Mutating a helical minibinder against a rosid SKP1-like protein

The starting design is an 80-residue, three-helix minibinder, and its target is an SKP1-like protein from rosids.

Target sequence: MSSPRKITLKSSDGETFEVDEAVAVESQTIKHMIEGEGDGADIAIPLPDVTSKILAKVIEYCKKHVESRSSEDRANNEELKSWDADFIKVDRATLYDLILAAKSLNIKSLLDLTCHTAMDMIRGENPEATGKILGIGMFLR

Starting binder: SKYDELKREFDESAAEARRLLASGEKTMDEVLEADEDLMIYFIGVLFFGAKRNNKKIYKEFAKNREEFAALFAELFALAQ

Computed backbone of the complex, before any changes:
Amino acid sequence: MSSPRKITLKSSDGETFEVDEAVAVESQTIKHMIEGEGDGADIAIPLPDVTSKILAKVIEYCKKHVESRSSEDRANNEELKSWDADFIKVDRATLYDLILAAKSLNIKSLLDLTCHTAMDMIRGENPEATGKILGIGMFLR
Amino acid sequence: SKYDELKREFDESAAEARRLLASGEKTMDEVLEADEDLMIYFIGVLFFGAKRNNKKIYKEFAKNREEFAALFAELFALAQ
């Protein structure tokens, strides 16, 4: 058995992050880049659409979900739901940056979490104000 | 640019959404849930469409806000 592979990721603002391959491949985009490179350990994978601040949060999410997947019990699943809820307590600008990063990196579970959170915020707002933005009278109620 | 790529993908998604809604095959909620590009643009319009935004990507949403809002108004009309 070889040691766990390390993958180096490079953010849009030049910061590098070293992560286990298992964490990196939570991103289908990064997974495909690793498969195309043959050996990602020697080459930093550039992520030109993701700042270091956002990439750090993405890595945090992926690490937690990899860790939780290796322990498959119901108590752990409820803990993960609670963790996700706390993880996504961020402002709208950060939330939207995470949406774009999850889309760019093809991390489906993160995209679902962030989009669901954003839609809940939208549905919780005054429908009249939302309707004026779209030019419709009754929006989502 | 990143925006240009997103806009191209958006246009493809909008065409599919029009078809599904016009045929009655799906509701608006089903279309948004199934189409990540539409959902992302919808959220962007609603998060930033009413307010000024100085960040690059949000500036592009502000510049195209009326086009996106008009599309979503059309899609909601098709969905009724």

Helix 2 supplies most of the interface. Its Met39, Ile40, Phe42, Ile43, Leu46 and Phe47 lie against a largely hydrophobic target surface that includes Tyr96, Ile99, Met119 and Ile122, while its Glu36 and Asp37 pair with target Lys103. Helix 3 reaches target Tyr96 at one end and Ile136 and Phe139 at the other.

All structures and effects here come from computational prediction, and none is measured. Each round mutates the best binder so far, called the parent sequence, and is judged against it.

1. The first mutation is Tyr58 to Leu, in helix 3. The tyrosine rests against target Ala93 and Tyr96 and hydrogen-bonds to Asp97 and the Ala93 backbone. The modelled interface is essentially unchanged, so the parent sequence stays. Leucine makes no consistent target contact, which suggests those hydrogen bonds contribute little.

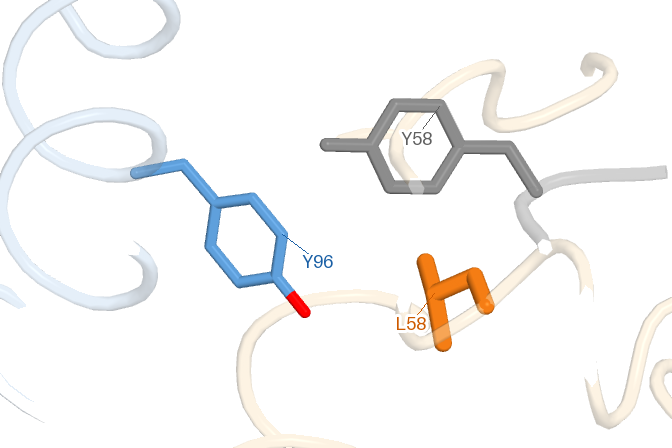
Tyr58 to Leu near target Tyr96, with the old binder overlaid on the new pose, the old side chain gray, the new one orange and target residues blue. Only one of the repeated predictions is pictured each time, with dashes for its possible hydrogen bonds; the text counts only contacts that most of the models share.

2. This round combines Glu9 to Asp, Phe47 to Val and Phe48 to Leu. Glu9, in helix 1, has no regular target partner. Phe47 nestles among target Arg92, Leu95, Tyr96, Ala118, Met121 and Ile122, and Phe48 also meets Tyr96. The modelled interface deteriorates, and the set is dropped. The binder shifts, Val47 reaches only target Tyr96, and Leu48 loses contact. Lost aromatic packing is a likely cause, though the mutations cannot be separated.

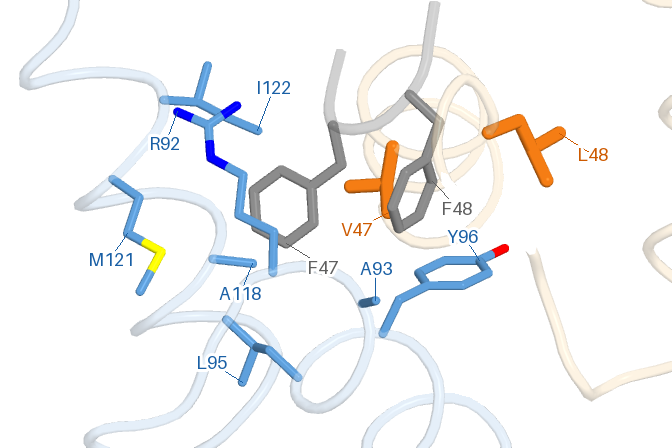
Phe47 to Val and Phe48 to Leu, with target Arg92, Tyr96 and Ile122.

3. Ala50, a loop residue touching target Ile133, goes to Met. The modelled interface holds level, and alanine stays. In the shifted pose methionine finds no lasting partner, so its extra length apparently goes unused.

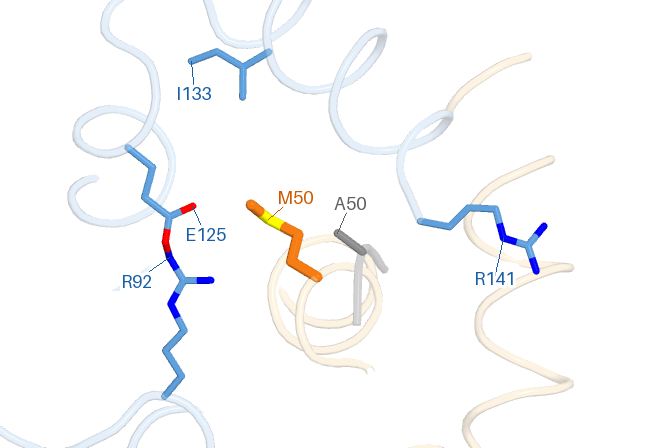
Ala50 to Met, with target Arg92, Glu125, Ile133 and Arg141.

4. Next is Phe47 to Glu, in the pocket lined by target Leu95, Ala118, Met121 and Ile122. The modelled interface deteriorates sharply, and the mutation is rejected. The binder can no longer be placed with confidence. Burying a carboxylate among nonpolar side chains is costly, which probably adds to the loss of the ring.

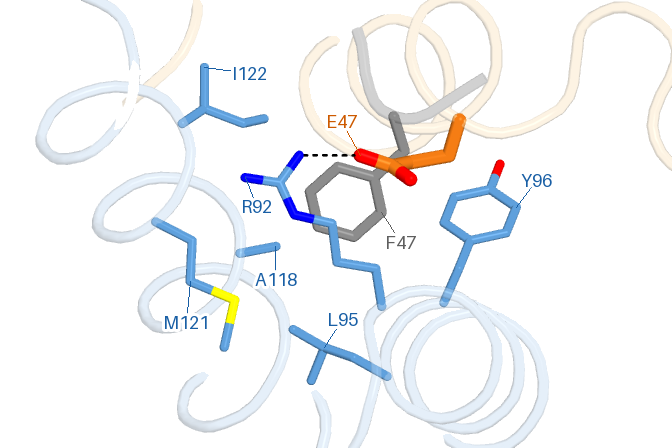
Phe47 to Glu, with target Leu95, Tyr96, Met121 and Ile122.

5. Helix 2 takes Asp37 to Asn, Ile40 to Gln and Phe42 to Ile together. Asp37 forms a salt bridge with target Lys103, Ile40 sits against target Tyr96, Ile99 and Lys103, and Phe42 touches target Met119. There is a large deterioration in the modelled interface, so the parent sequence stands. No reliable pose emerges. The lost charge, the added polarity and the missing ring could each contribute.

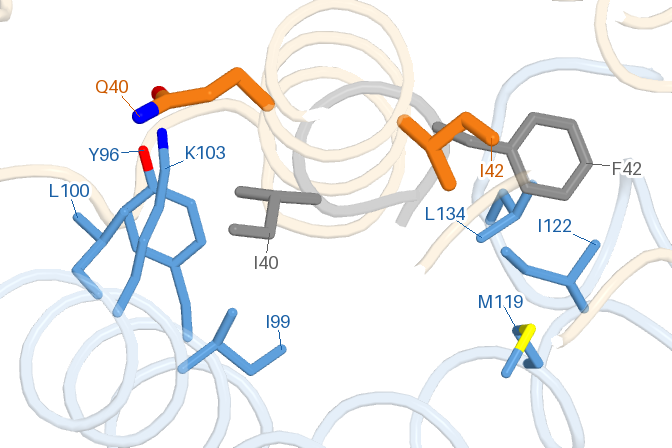
Ile40 to Gln and Phe42 to Ile, with target Tyr96, Ile99, Lys103 and Met119.

6. Ile40 to Ala changes only the residue lying against target Tyr96, Ile99 and Lys103. The modelled interface deteriorates severely, and isoleucine is retained. The binder's placement becomes uncertain. Alanine could in principle keep this position's backbone hydrogen bond to target Tyr96, so the missing hydrophobic bulk is the likelier cause.

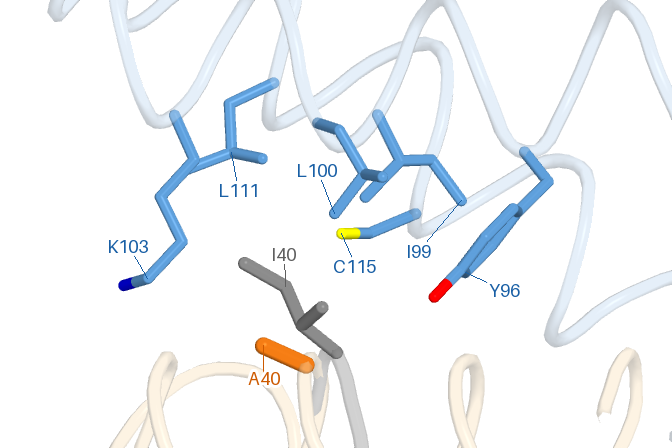
Ile40 to Ala, with target Tyr96, Ile99, Leu100 and Lys103.

7. Phe47 to Ile puts a branched aliphatic side chain where the ring meets target Leu95, Tyr96 and Met121. The modelled interface deteriorates, and phenylalanine stays. There is no dependable pose to inspect. Taken with rounds 2 and 4, this suggests that the pocket needs the ring's size or flat shape as well as its hydrophobicity.

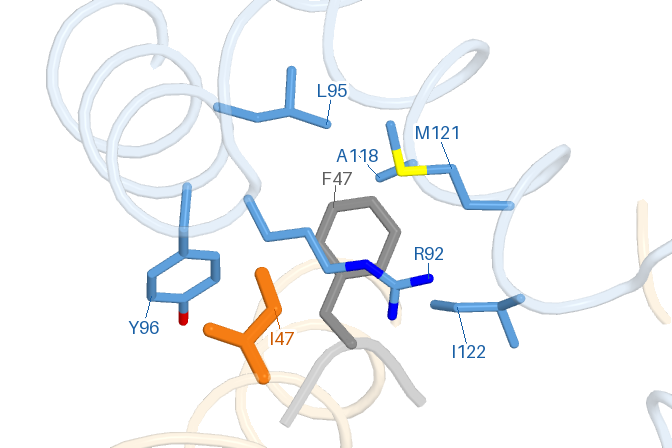
Phe47 to Ile, with target Leu95, Tyr96, Ala118 and Met121.

8. In helix 3, Ala69 to Ser adds a hydroxyl to a residue touching target Leu134. This leaves the modelled interface about where it was, and it is not adopted. Serine just grazes target Ile133 and Leu134, consistent with a peripheral site that accepts either small residue.

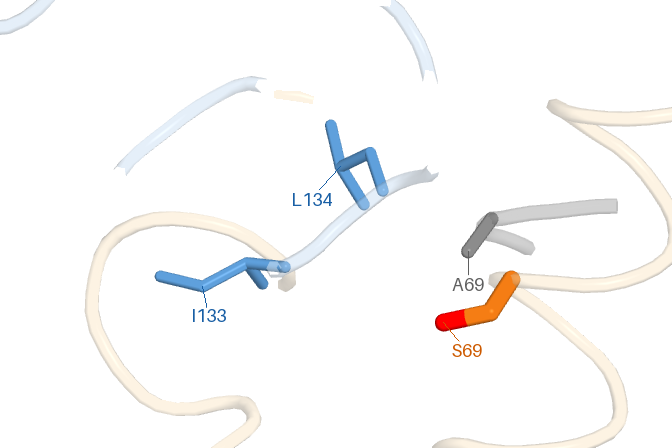
Ala69 to Ser, with target Ile133 and Leu134.

9. One turn along, Ala73 to Val enlarges a side chain that contacts target Ile136. The modelled interface shows no real change, and the parent sequence is kept. Valine meets target Ile133 instead, and as the binder moves, its Leu46 leaves target Thr130 and Leu134. The gains and losses may cancel.

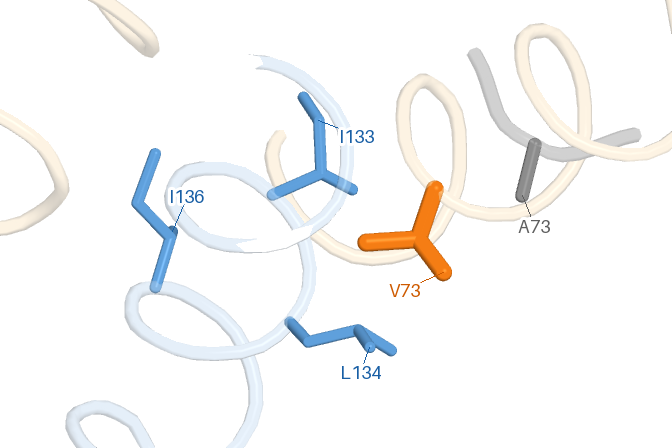
Ala73 to Val, with target Ile133, Leu134 and Ile136.

10. Leu46 to Tyr alters a helix 2 residue surrounded by target Ile122, Thr130, Ile133 and Leu134. The modelled interface improves, making this the new parent sequence. Tyrosine keeps the contact with target Ile122 and both touches and hydrogen-bonds to Glu125. The pose shifts, giving binder Glu33 a hydrogen bond to target His116 but bringing binder Glu36 near the similarly charged target Asp112. Tyrosine plausibly suits this boundary because its ring covers nonpolar surface while its hydroxyl reaches a polar partner.

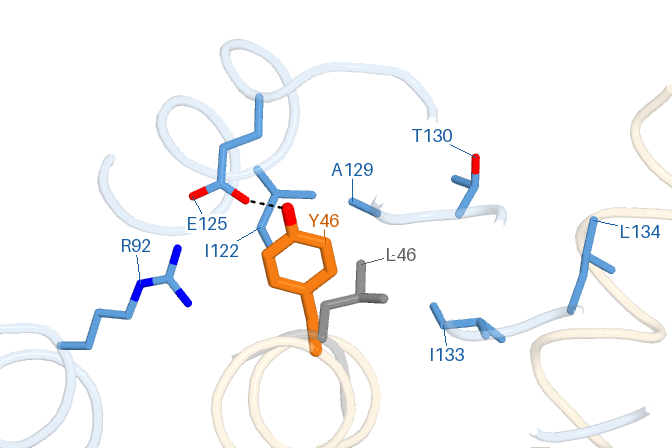
Leu46 to Tyr, with target Ile122, Glu125, Thr130 and Ile133.

11. Phe72 to Tyr changes a helix 3 residue with no stable target contact. The modelled interface deteriorates, and the mutation is set aside. Tyr72 finds no partner either, while binder Tyr46 loses its packing against target Glu125, so the effect may be indirect.

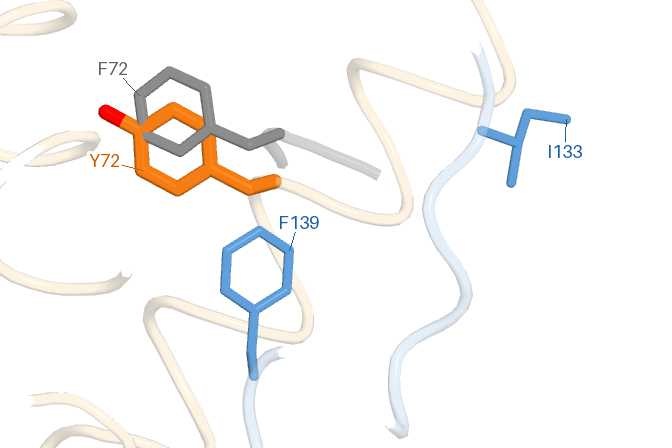
Phe72 to Tyr, with target Ile133 and Phe139.

12. Tyr41 to Leu in helix 2 joins Phe61 to Tyr and Phe72 to Tyr in helix 3. None of these positions consistently touches the target in the current parent sequence. Together they make the modelled interface deteriorate, and the combination is not kept. Tyr72 brushes target Met138, the pose moves, and binder Glu33 loses its hydrogen bond to target His116. No single mutation can be blamed.

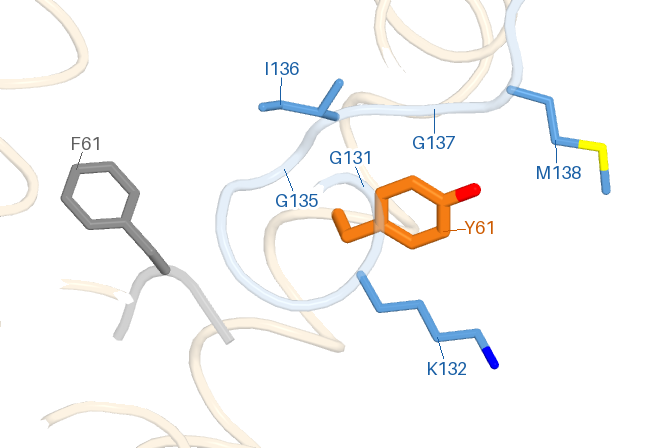
Phe61 to Tyr, with the old binder overlaid on the new pose, near target Lys132, Ile136 and Met138.

13. Glu25 to Asp shortens a loop side chain that has no regular contact with the target. The modelled interface deteriorates, so glutamate remains. The pose shifts, but aspartate has no partner either, and the contacts do not explain the result.

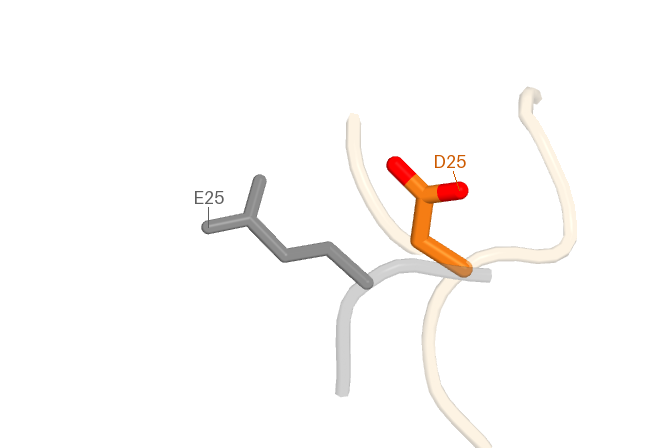
Glu25 to Asp, with no target residue near enough to draw.

14. Back in helix 2, Phe42 to Leu replaces a ring that now lies against target Met119 and Ile122. The result is a deterioration of the modelled interface, and the parent sequence stands. Leucine touches target Ile133 instead, in an altered pose. The smaller side chain probably cannot cover the same patch.

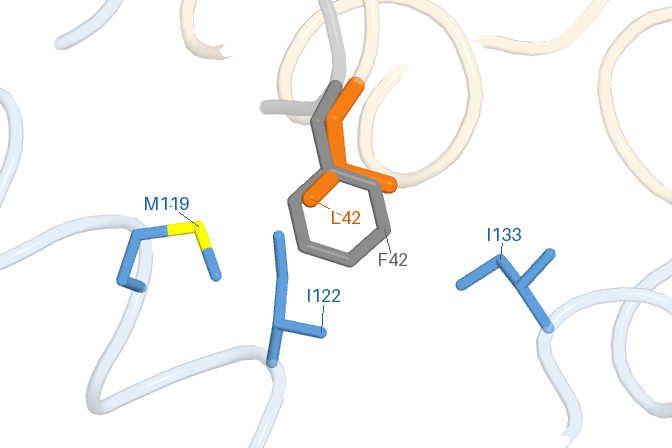
Phe42 to Leu, with target Met119, Ile122 and Ile133.

15. This round combines Tyr41 to Leu, Asn64 to Phe and Phe72 to Tyr. Like the other two, Asn64 in helix 3 has no persistent target contact. The modelled interface improves greatly, and all three enter the parent sequence. Leu41 skims target Tyr96 and Tyr72 meets target Phe139, while Phe64 has no consistent partner. The binder repositions, bringing its Leu6 onto target Tyr96 and its Tyr58 onto target Ile122 and Asn126, and giving up polar links to target Lys108, His116 and Arg123. Repacking within the binder may change how its helices are presented, although this round alone cannot assign credit.

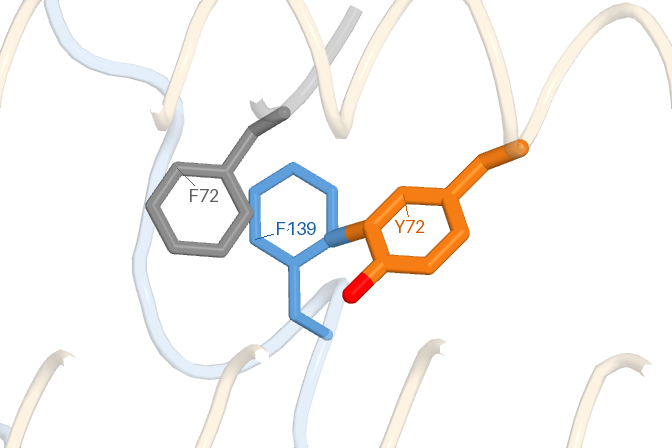
Phe72 to Tyr beside target Phe139, with the old binder overlaid on the new pose.

16. Phe61 to Tyr now comes alone, at a position that only grazes target Met119. The modelled interface improves, and the mutation is carried forward. Tyr61 settles against target Ile133 and binder Ile43 regains contact with target Cys115, suggesting a closer fit. This design differs from that of round 12 only by Asn64 to Phe, so Phe64 matters in this background, perhaps by shaping the helical bundle.

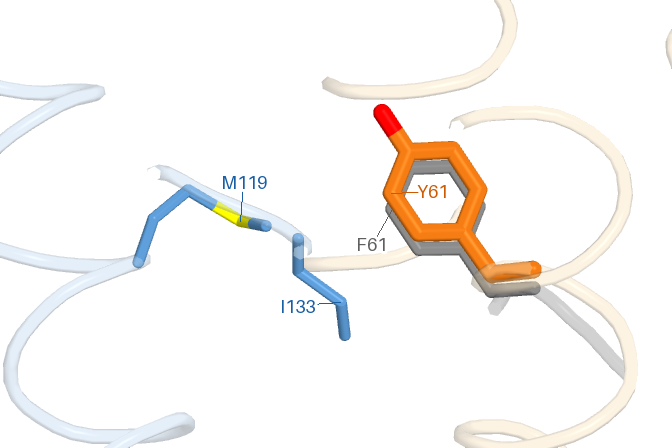
Phe61 to Tyr, with target Met119 and Ile133.

17. Tyr72 to Gln removes a helix 3 ring that no longer touches the target consistently. The modelled interface deteriorates, and tyrosine stays. Glutamine makes no lasting contact either, so the interface offers no direct explanation. The ring may support the binder's own packing.

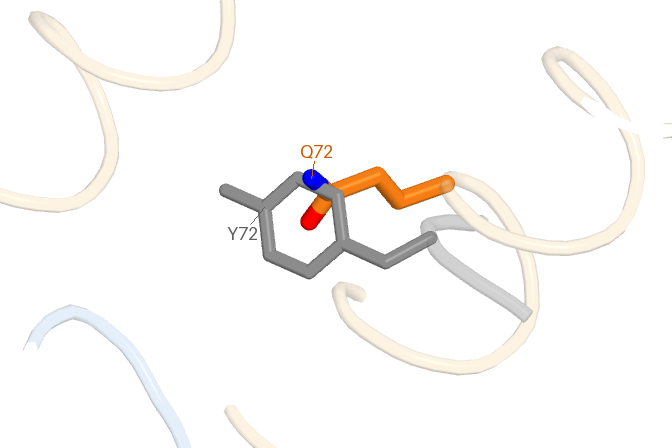
Tyr72 to Gln, with the old binder overlaid on the new pose and no target residue near enough to draw.

The best design comes from round 16 and carries Tyr41 to Leu, Leu46 to Tyr, Phe61 to Tyr, Asn64 to Phe and Phe72 to Tyr. Its modelled interface is greatly improved over the start and is predicted with confidence.

Final binder: SKYDELKREFDESAAEARRLLASGEKTMDEVLEADEDLMILFIGVYFFGAKRNNKKIYKEYAKFREEFAALYAELFALAQ

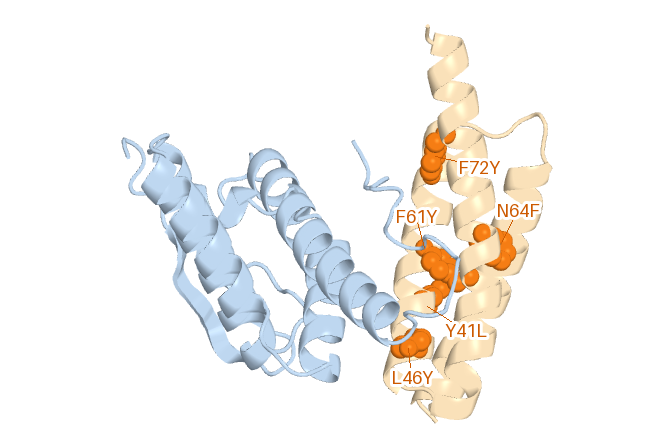
The final complex, with the target pale blue, the binder pale orange and side chains that differ from the start as orange spheres.

For this target, the predictions favor a helix with a bulky hydrophobic face. The clearest preferences are Ile40 against target Tyr96 and Ile99, Phe47 in the pocket around target Leu95 and Met121, and Phe42 over target Met119 and Ile122. Binder Met39 and Ile43 complete that face, and the acidic Glu33, Glu36 and Asp37 pair with target Lys103, though none of these is tested alone.

At the edges, they favor tyrosines: Tyr46 hydrogen-bonding to target Glu125 and Asn126, and Tyr61 joining Tyr58 against target Ile133. They also favor Leu41, Phe64 and Tyr72 as a set, despite little direct contact with the target.

They argue against shrinking binder positions 40, 42 or 47, or putting an acid at 47, and show no gain from the larger residues tried at 50 and 73. Residues outside the interface should not be assumed free to change, since their predicted effects can depend on the rest of the binder.